Supplementary Note: Single-residue changes in a nanobody modelled on a YbaK/EbsC family protein

The surface covered by the binder is a mixed patch, formed by helical faces, a short strand and the loops beside them. Nonpolar side chains lie next to an acidic residue and stretches of accessible backbone. The target is a YbaK/EbsC family protein from Weissella confusa, and the sequence shown may be one domain of it. The binder is a nanobody, a single antibody domain whose three variable loops are called CDR1, CDR2 and CDR3.

Target sequence: MIAGYAGTRTKTLLLNNSNKTEYYLVVMSDNVRLDLKKFQSTVQSTRLSMASPERLKIKLGVTPGSVSIFGLLNNVDHDVHVYFDEQIVSTETLVFHPNDNTQTWFIKTGDVMKFVQEMGFEPNVVAL

Starting binder sequence: EVQLVESGGGLVQAGGSLRLSCVASGITSGLNYMAWYRQPPGNERDWVATITRKRINYADSVKGRFTVSRDNAKNTLYLQMNSLEPEDTATYYCWDYIEGIWGQGTLVTVSS

A model of the two together, with the target as the first chain:
């Protein structure tokens, strides 16, 4: 008997502090909303807000709706800090939707983490 | 092949302490990307702590009472649990989130 395995659906957000000196790429389940105040406390940051389309393009080479960990290939300054929600990390497969609705990518969680690490970023894991 | 084996669980009175061990074999990334989770009886698995190369993060419910450490020479991740409460009763698992591997778990029972 074979059951279909759909993985854990995710979304990815880019945040910045008010003076735009620190950036946070947050990967989490797509069915929950990020608690910005809790996240600010967790990372010991000042006020954070969603990065503008201009910041997305500069830091990750992406547009709104296409934010993903793969944009890290374009972050030459390595000033983006990567955070994963602990709830998605404990699952075997993560589901990503690139910026067109006809594409769905199923990637093993460990392979996502290895990609982040190999690109030179720390794959931090916290409660979001 | 990565294998994780937890040990050190047992019965302890409230206010007591235990140290759990997670012995790892076959890890290619070292003990740098690991976590502790716990599953209370009849409940879903809860996050306890994550250790990365640069930092350790704890769930609010265990901050100040639990400490994660590692001994790379022994390939062992530790969870020192102090000031234990009945709510800490659970099966404790270590997790390698790079390799995607769970240990088999070790049961901790905290009696009042």
């Amino acid at each position: 008997m074979i059951a279909g395995y759909a993985g854990t659906r995710t979304k990815t957000l880019l945040l910045n502090n008010s003076n735009k000196t620190e950036y946070y790429l947050v990967v989490m389940s797509d069915n929950v909303r990020l608690d910005l105040k809790k996240f600010q406390s967790t990372v010991q940051s000042t006020r954070l807000s969603m990065a503008s389309p201009e910041r997305l393009k500069i830091k990750l080479g992406v547009t709104p709706g296409s934010v993903s960990i793969f944009g890290l290939l374009n972050n030459v300054d390595h000033d983006v800090h990567v955070y994963f929600d602990e709830q998605i990390v404990s699952t075997e497969t993560l589901v990503f939707h690139p910026n067109d609705n006809t594409q769905t990518w199923f990637i093993k969680t460990g392979d996502v983490m290895k990609f982040v690490q190999e690109m030179g970023f720390e794959p931090n894991v916290v409660a979001l | 092949e990565v294998q994780l084996v937890e040990s050190g669980g047992g019965l302890v009175q409230a206010g007591g302490s235990l140290r759990l061990s997670c012995v790892a074999s076959g890890i290619t990334s070292g003990l740098n990307y690991m976590a502790w989770y716990r599953q209370p009886p009849g409940n879903e698995r809860d996050w306890v702590a994550t250790i990365t190369r640069k930092r350790i993060n704890y769930a609010d419910s265990v901050k100040g009472r639990f400490t994660v450490s590692r001994d790379n020479a022994k390939n062992t991740l530790y969870l020192q649990m102090n000031s234990l409460e009945p709510e800490d009763t659970a099966t404790y698992y270590c997790w390698d989130y790079i390799e995607g591997i769970w240990g088999q778990g070790t049961l901790v029972t905290v009696s009042s």

All structures here are computer models, and every binding effect is a prediction scored from them, not a measurement. Whether any candidate binds in reality is unknown. Numbering is sequential along each chain, not an antibody scheme.

On the target, the helices contribute Glu86, Val89, Ser90, Gly110, Met113, Lys114 and Gln117, the strand contributes Asn124 to Val126, and Glu122 and Pro123 sit in a loop. In the starting model, binder CDR2 runs along Glu122 and the strand, while CDR3 lies over the helices. Each candidate below carries one change to the template, the running best design, which at the outset is the starting binder.

1. The change is Tyr33Gly, in CDR1 of the binder. It is favored by the calculation, and the candidate becomes the template. Tyr33 touches target Gln117, Glu122 and Pro123 and hydrogen-bonds to Glu122; Gly33 has no side chain and keeps no steady contact. Binder Trp95 also loses its packing against target Val89. The contacts do not explain why removing so much is predicted to help.

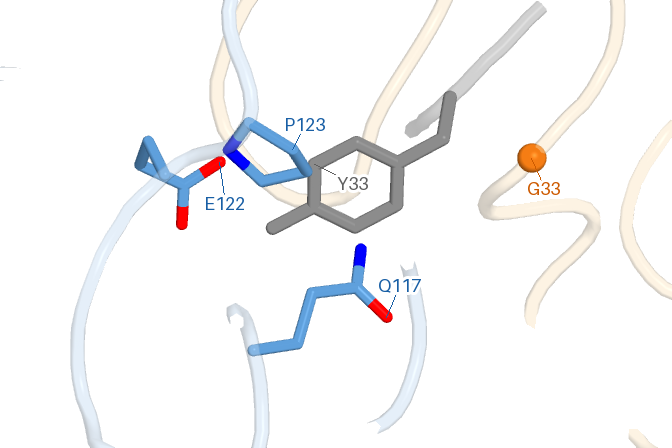
Close-up of Tyr33Gly with target residues Gln117, Glu122 and Pro123; the old side chain is gray, the new one orange and the target's residues blue. Only one of the repeated predictions is pictured each time, with dashes for its possible hydrogen bonds; the text counts only contacts that most of the models share.

2. Tyr97Ile replaces an aromatic residue in binder CDR3 with a smaller, branched nonpolar one. The calculation strongly disfavors it, and the template stands. Tyr97 lies against target Val89 and Met113, but the model gives no reliable placement for the isoleucine candidate. Since isoleucine is itself suited to nonpolar neighbors, the contacts leave this result unexplained.

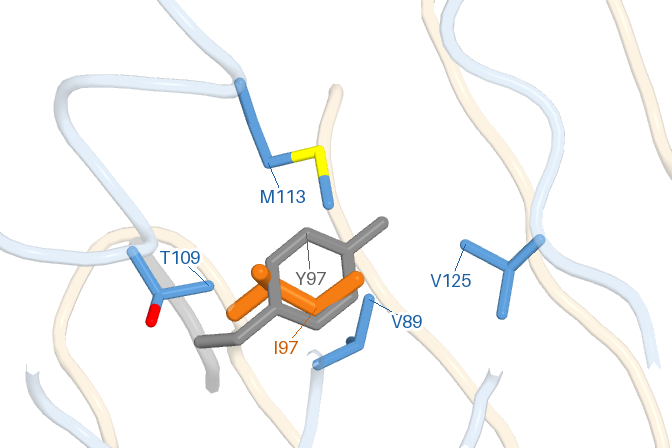
Close-up of Tyr97Ile with target residues Val89, Thr109, Met113 and Val125.

3. In CDR2, Arg53Leu exchanges a long, positively charged side chain for a nonpolar one. This is computed to be unfavorable, so the template is kept. Arg53 has only marginal contact with target Gln117 and Glu122, and Leu53 retains just a trace of the contact with Glu122. The likely cost is the loss of positive charge near an acidic residue.

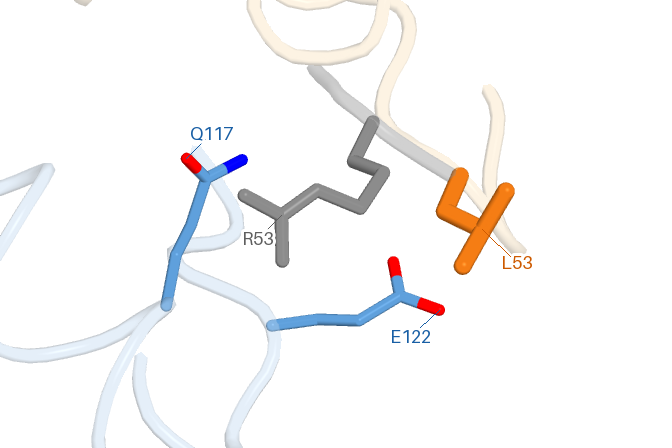
Close-up of Arg53Leu with target residues Gln117 and Glu122.

4. Lys54Arg, also in CDR2, keeps the positive charge but alters the group that carries it. The calculation is neutral, and the template does not change. Both residues touch target Glu122 and hydrogen-bond to it through their own backbone. Arg54 adds a salt bridge to Glu122, and the backbone of neighboring Arg55 gains a hydrogen bond there too. Perhaps the retained backbone contact matters more than the side chain.

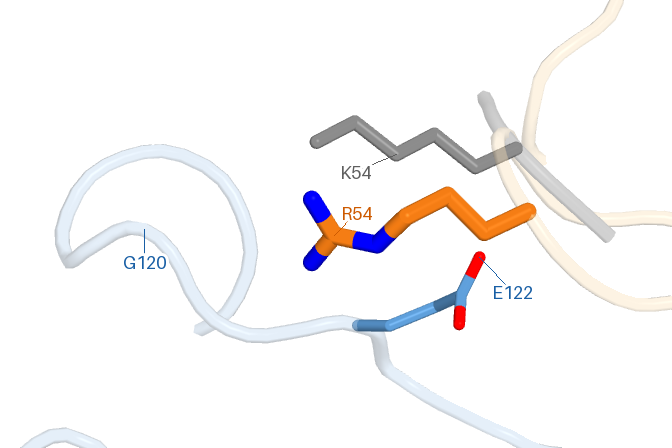
Close-up of Lys54Arg with target residues Gly120 and Glu122.

5. Trp95Gly removes a large aromatic side chain from CDR3. It is strongly disfavored by the calculation, and the template remains. The side chain of Trp95 hydrogen-bonds to the backbone of target Val89. Glycine has no side chain to do this, and the candidate has no dependable modelled pose. Losing that polar contact along with the aromatic bulk probably accounts for the result.

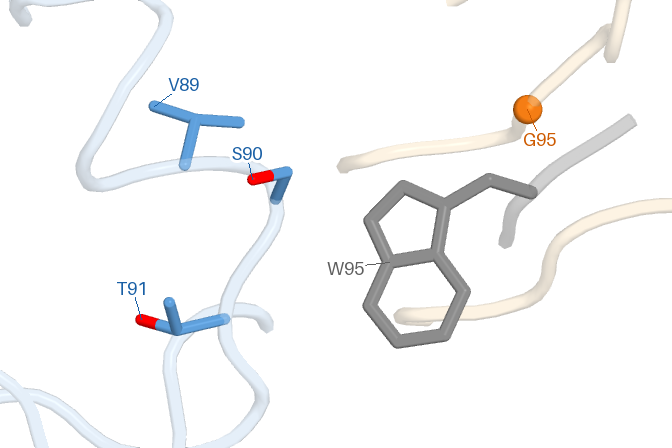
Close-up of Trp95Gly with target residues Val89, Ser90 and Thr91.

6. At the start of CDR2, Thr50Ile substitutes a larger, wholly nonpolar side chain for a small one with a hydroxyl. It is computed to be highly unfavorable, and the template is retained. Thr50 rests against target Val125, while Ile50 cannot be placed with confidence. A nonpolar residue might be expected to suit valine, so the contacts alone do not account for the penalty; the added bulk is one possible cause.

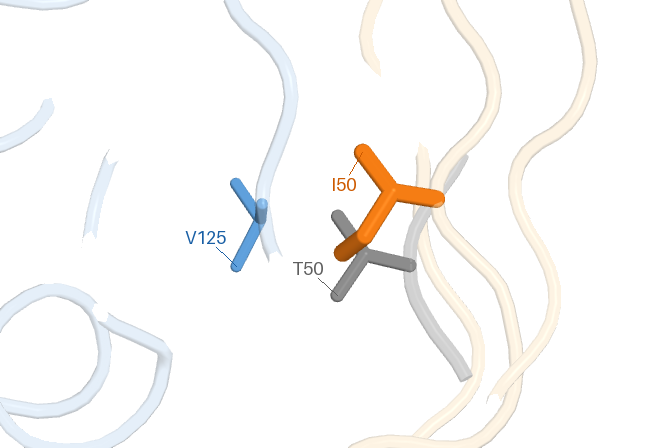
Close-up of Thr50Ile with target residue Val125.

7. Arg55His, in CDR2, gives a shorter side chain that is less strongly basic. The calculation rates it level with the template, which stays in place. Arg55 only grazes target Glu122 and Asn124. His55 forms a hydrogen bond to Glu122, but through its backbone, so the new side chain itself gains no clear partner. That may be why little changes.

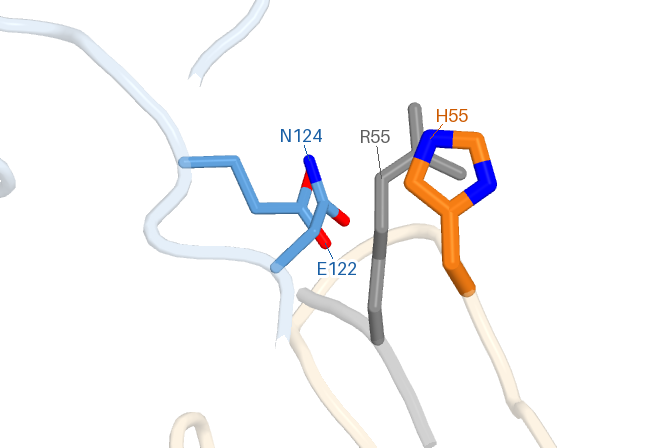
Close-up of Arg55His with target residues Glu122 and Asn124.

8. Trp95Ile puts a nonpolar but non-aromatic residue at the CDR3 position already tried as glycine. It too is strongly disfavored by the calculation, leaving the template as it was. The hydrogen bond from the Trp95 side chain to the backbone of target Val89 is one that isoleucine cannot make, and no trustworthy pose results. Nonpolar character alone seems not to replace tryptophan here.

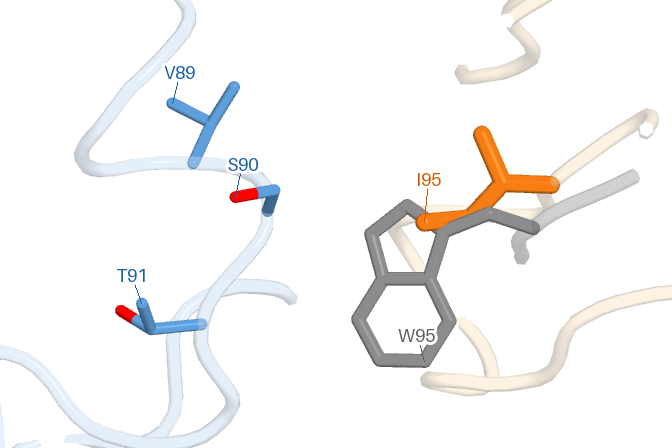
Close-up of Trp95Ile with target residues Val89, Ser90 and Thr91.

9. Thr52Leu, in the middle of CDR2, trades a small hydroxyl-bearing side chain for a larger nonpolar one. The change is computed to be very unfavorable, and the template carries on. Thr52 hydrogen-bonds to target Glu122. Leucine cannot, and the model does not settle on a pose for it. A greasy, bulkier side chain is probably a poor partner for this acidic residue.

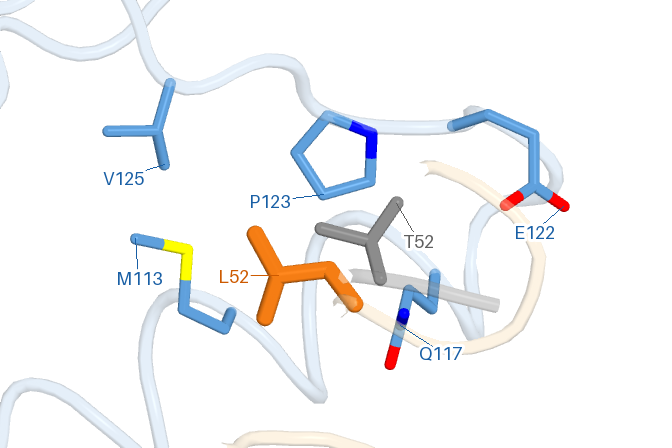
Close-up of Thr52Leu with target residues Met113, Gln117, Glu122, Pro123 and Val125.

10. Thr52Arg places a long, positively charged side chain at the same position. The calculation disfavors it strongly, and the template is unchanged. Opposite charge might seem to suit target Glu122, yet the hydrogen bond made by Thr52 gives way to an interface with no confident placement. Because leucine and arginine are both larger than threonine, limited room is a plausible common reason.

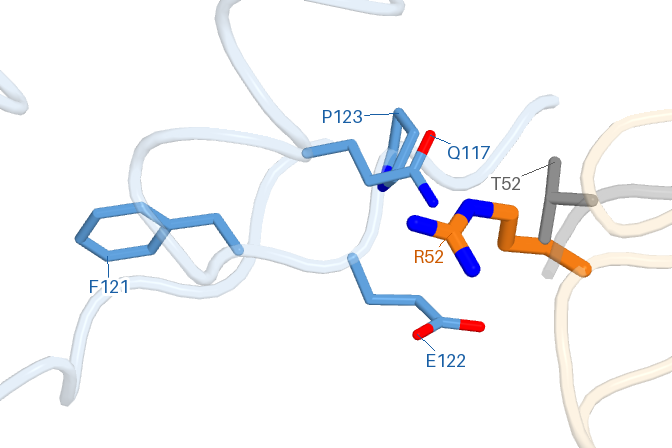
Close-up of Thr52Arg with target residues Gln117, Phe121, Glu122 and Pro123.

11. Lys54His returns to CDR2 position 54 with a shorter, aromatic and more weakly basic side chain. It is computed to be neither favorable nor unfavorable, and the template is kept. The backbone hydrogen bond and the packing to target Glu122 both persist. His54 adds a side-chain hydrogen bond to Glu122, and binder Thr50 gains one to the backbone of Val125. As with arginine, the retained backbone contact may explain the tolerance.

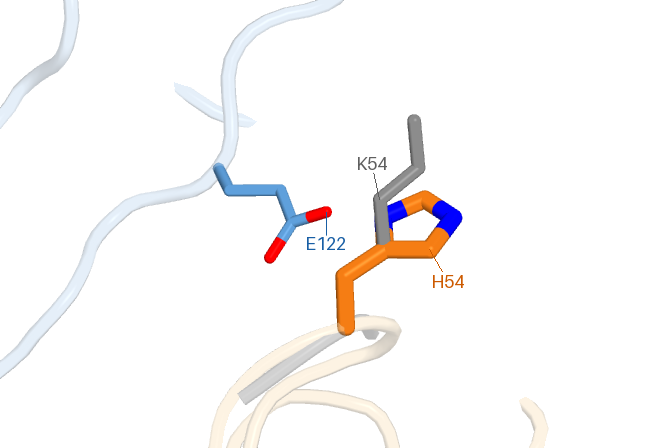
Close-up of Lys54His with target residue Glu122, the old binder laid onto the new pose.

12. Arg55Asn shortens the CDR2 side chain and removes its charge while keeping it polar. The calculation favors it, and this candidate becomes the template. Where Arg55 merely brushes target Glu122 and Asn124, Asn55 lies against Asn124 and hydrogen-bonds to it. A compact, polar amide is probably a better match for another amide than either a long charged chain or the histidine tried before.

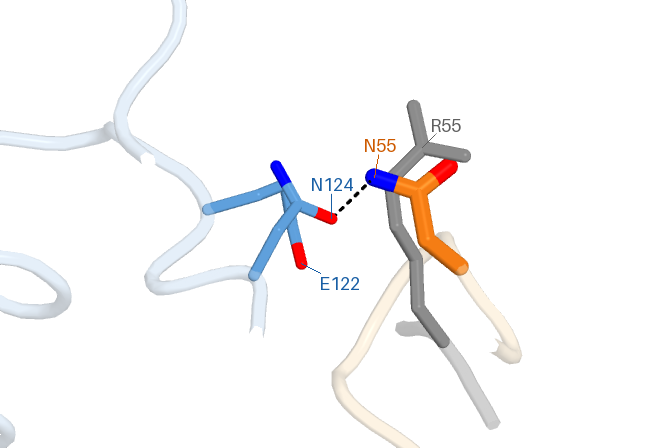
Close-up of Arg55Asn with target residues Glu122 and Asn124.

13. Tyr97Leu introduces a flexible nonpolar side chain in CDR3, now alongside Asn55. It is disfavored by the calculation, so the template is not replaced. Tyr97 touches target Val89, Met113 and Val125; Leu97 keeps only Val89, though its backbone pairs with that of Gly110. Trp95 gains a hydrogen bond to the Val89 backbone, but Asn55 loses its packing on Asn124. The lost nonpolar contact with Met113 and Val125 may outweigh the gains.

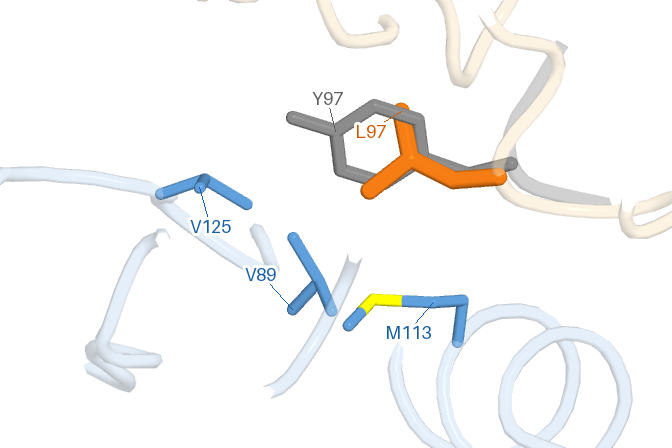
Close-up of Tyr97Leu with target residues Val89, Met113 and Val125.

14. Tyr97Ile is the CDR3 change seen in paragraph 2, this time with Asn55 in place of Arg55. Here it is favored by the calculation, and the candidate becomes the template. Ile97 keeps Val89 and Met113 of the target, loses Val125, and gains a backbone-to-backbone hydrogen bond with Gly110. Trp95 also hydrogen-bonds to the Val89 backbone. Retaining Met113 may be what separates isoleucine from leucine. The effect evidently depends on residue 55, though the contacts do not show how.

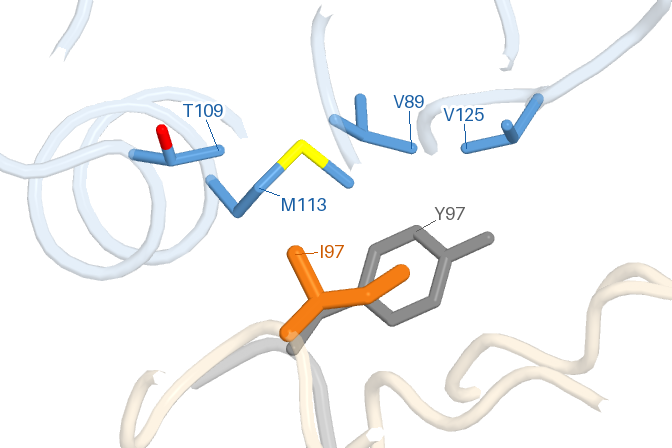
Close-up of Tyr97Ile with target residues Val89, Thr109, Met113 and Val125.

15. Ile97Pro puts a rigid, ring-closed residue at this CDR3 position. It is computed to be highly unfavorable, and the template stays. Ile97 combines nonpolar contact to target Val89 and Met113 with the backbone pairing to Gly110, whereas the proline candidate yields no reliable pose. Proline restricts the backbone, which probably suits this pairing site badly.

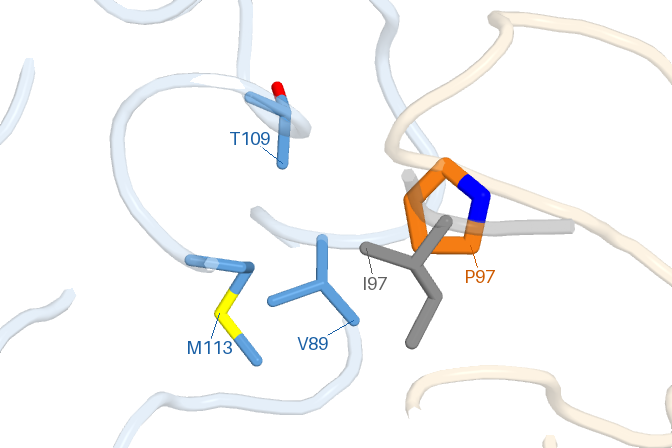
Close-up of Ile97Pro with target residues Val89, Thr109 and Met113, the variant laid onto the earlier design's pose.

16. Arg53Phe replaces the charged CDR2 side chain with a bulky aromatic one. The calculation strongly disfavors this, and the template holds. Arg53 now lies against target Gln117 and hydrogen-bonds to Glu122 through its backbone; Phe53 has no confidently modelled contacts. As with leucine, the loss of positive charge beside Glu122 is a likely contributor.

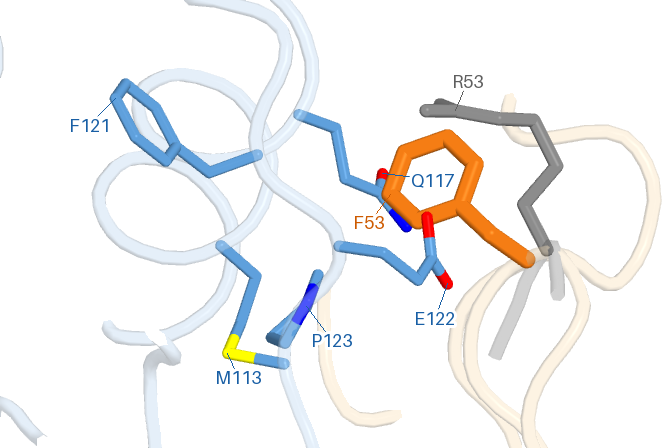
Close-up of Arg53Phe with target residues Met113, Gln117, Glu122 and Pro123 among those drawn, the variant laid onto the earlier design's pose.

17. Lys54Arg is tested again in CDR2, now with Asn55 and Ile97 present. The calculation finds no real difference, and the template is unaltered. Arg54 preserves the backbone hydrogen bond and packing to target Glu122 and adds a salt bridge, while neighboring Arg53 loses its contact with Gln117. The gain and the loss may roughly cancel.

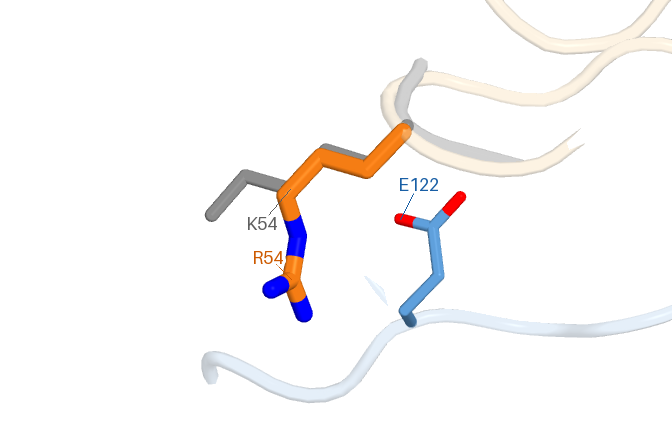
Close-up of Lys54Arg with target residue Glu122.

18. Ile97Glu places a negative charge in CDR3 where a nonpolar side chain sat. It is computed to be strongly unfavorable, and the template is retained. Ile97 lies against target Val89 and Met113 and pairs with Gly110 through its backbone, but Glu97 leaves the model without a confident pose. A charged group is probably out of place between these nonpolar neighbors.

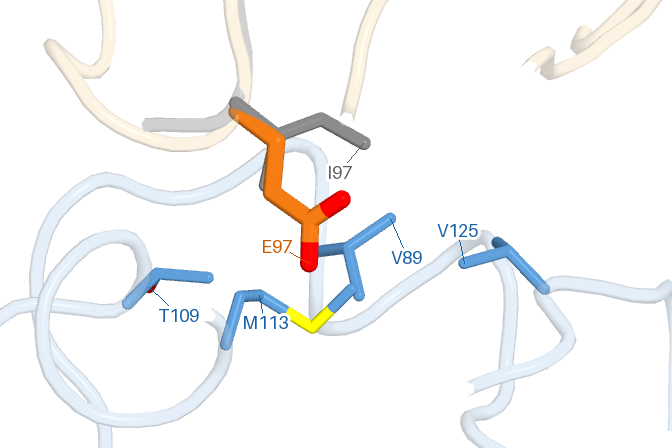
Close-up of Ile97Glu with target residues Val89, Thr109, Met113 and Val125, the variant laid onto the earlier design's pose.

The best design overall is the candidate of paragraph 14, which carries Tyr33Gly, Arg55Asn and Tyr97Ile. The calculation favors it strongly over the starting binder, and its modelled interface is confident.

Best binder sequence: EVQLVESGGGLVQAGGSLRLSCVASGITSGLNGMAWYRQPPGNERDWVATITRKNINYADSVKGRFTVSRDNAKNTLYLQMNSLEPEDTATYYCWDIIEGIWGQGTLVTVSS

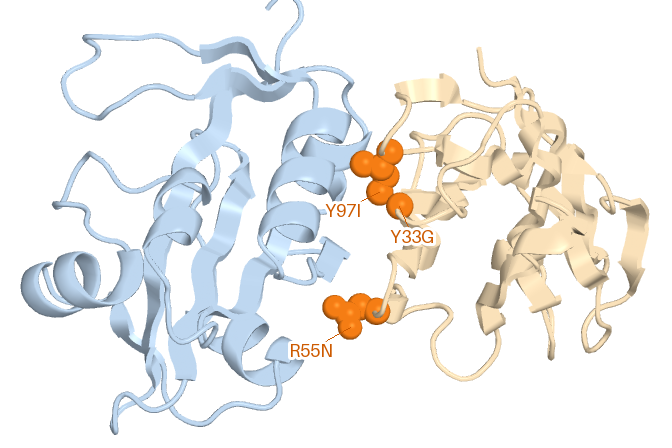
The whole final complex, with the target pale blue, the binder pale orange and the side chains that differ from the start as orange spheres.

What this target wants from a binder, as far as the predictions go, is a polar CDR2 set against a largely nonpolar CDR3. Around target Glu122, they favor a small hydroxyl residue at position 52 and arginine over leucine or phenylalanine at 53. Position 54 tolerates lysine, arginine or histidine, all of which keep the backbone hydrogen bond. At 55, a short amide facing Asn124 is preferred to arginine or histidine. Threonine is preferred to isoleucine at 50, for reasons that remain unclear.

Over the helices, the predictions favor tryptophan at 95, whose side chain can reach the Val89 backbone; glycine and isoleucine both fare badly. Position 97 calls for a nonpolar side chain that meets Val89 and Met113, with isoleucine preferred once Asn55 is present, but not beside Arg55. Proline and glutamate are best avoided there, and leucine is a weaker choice than tyrosine. In CDR1, glycine is preferred to tyrosine at 33, a reminder that more contacts need not mean stronger predicted binding. Tyr37, Trp47, Asn57, Ile98 and Trp102 also contribute modelled contacts, but none was varied, so their importance remains untested.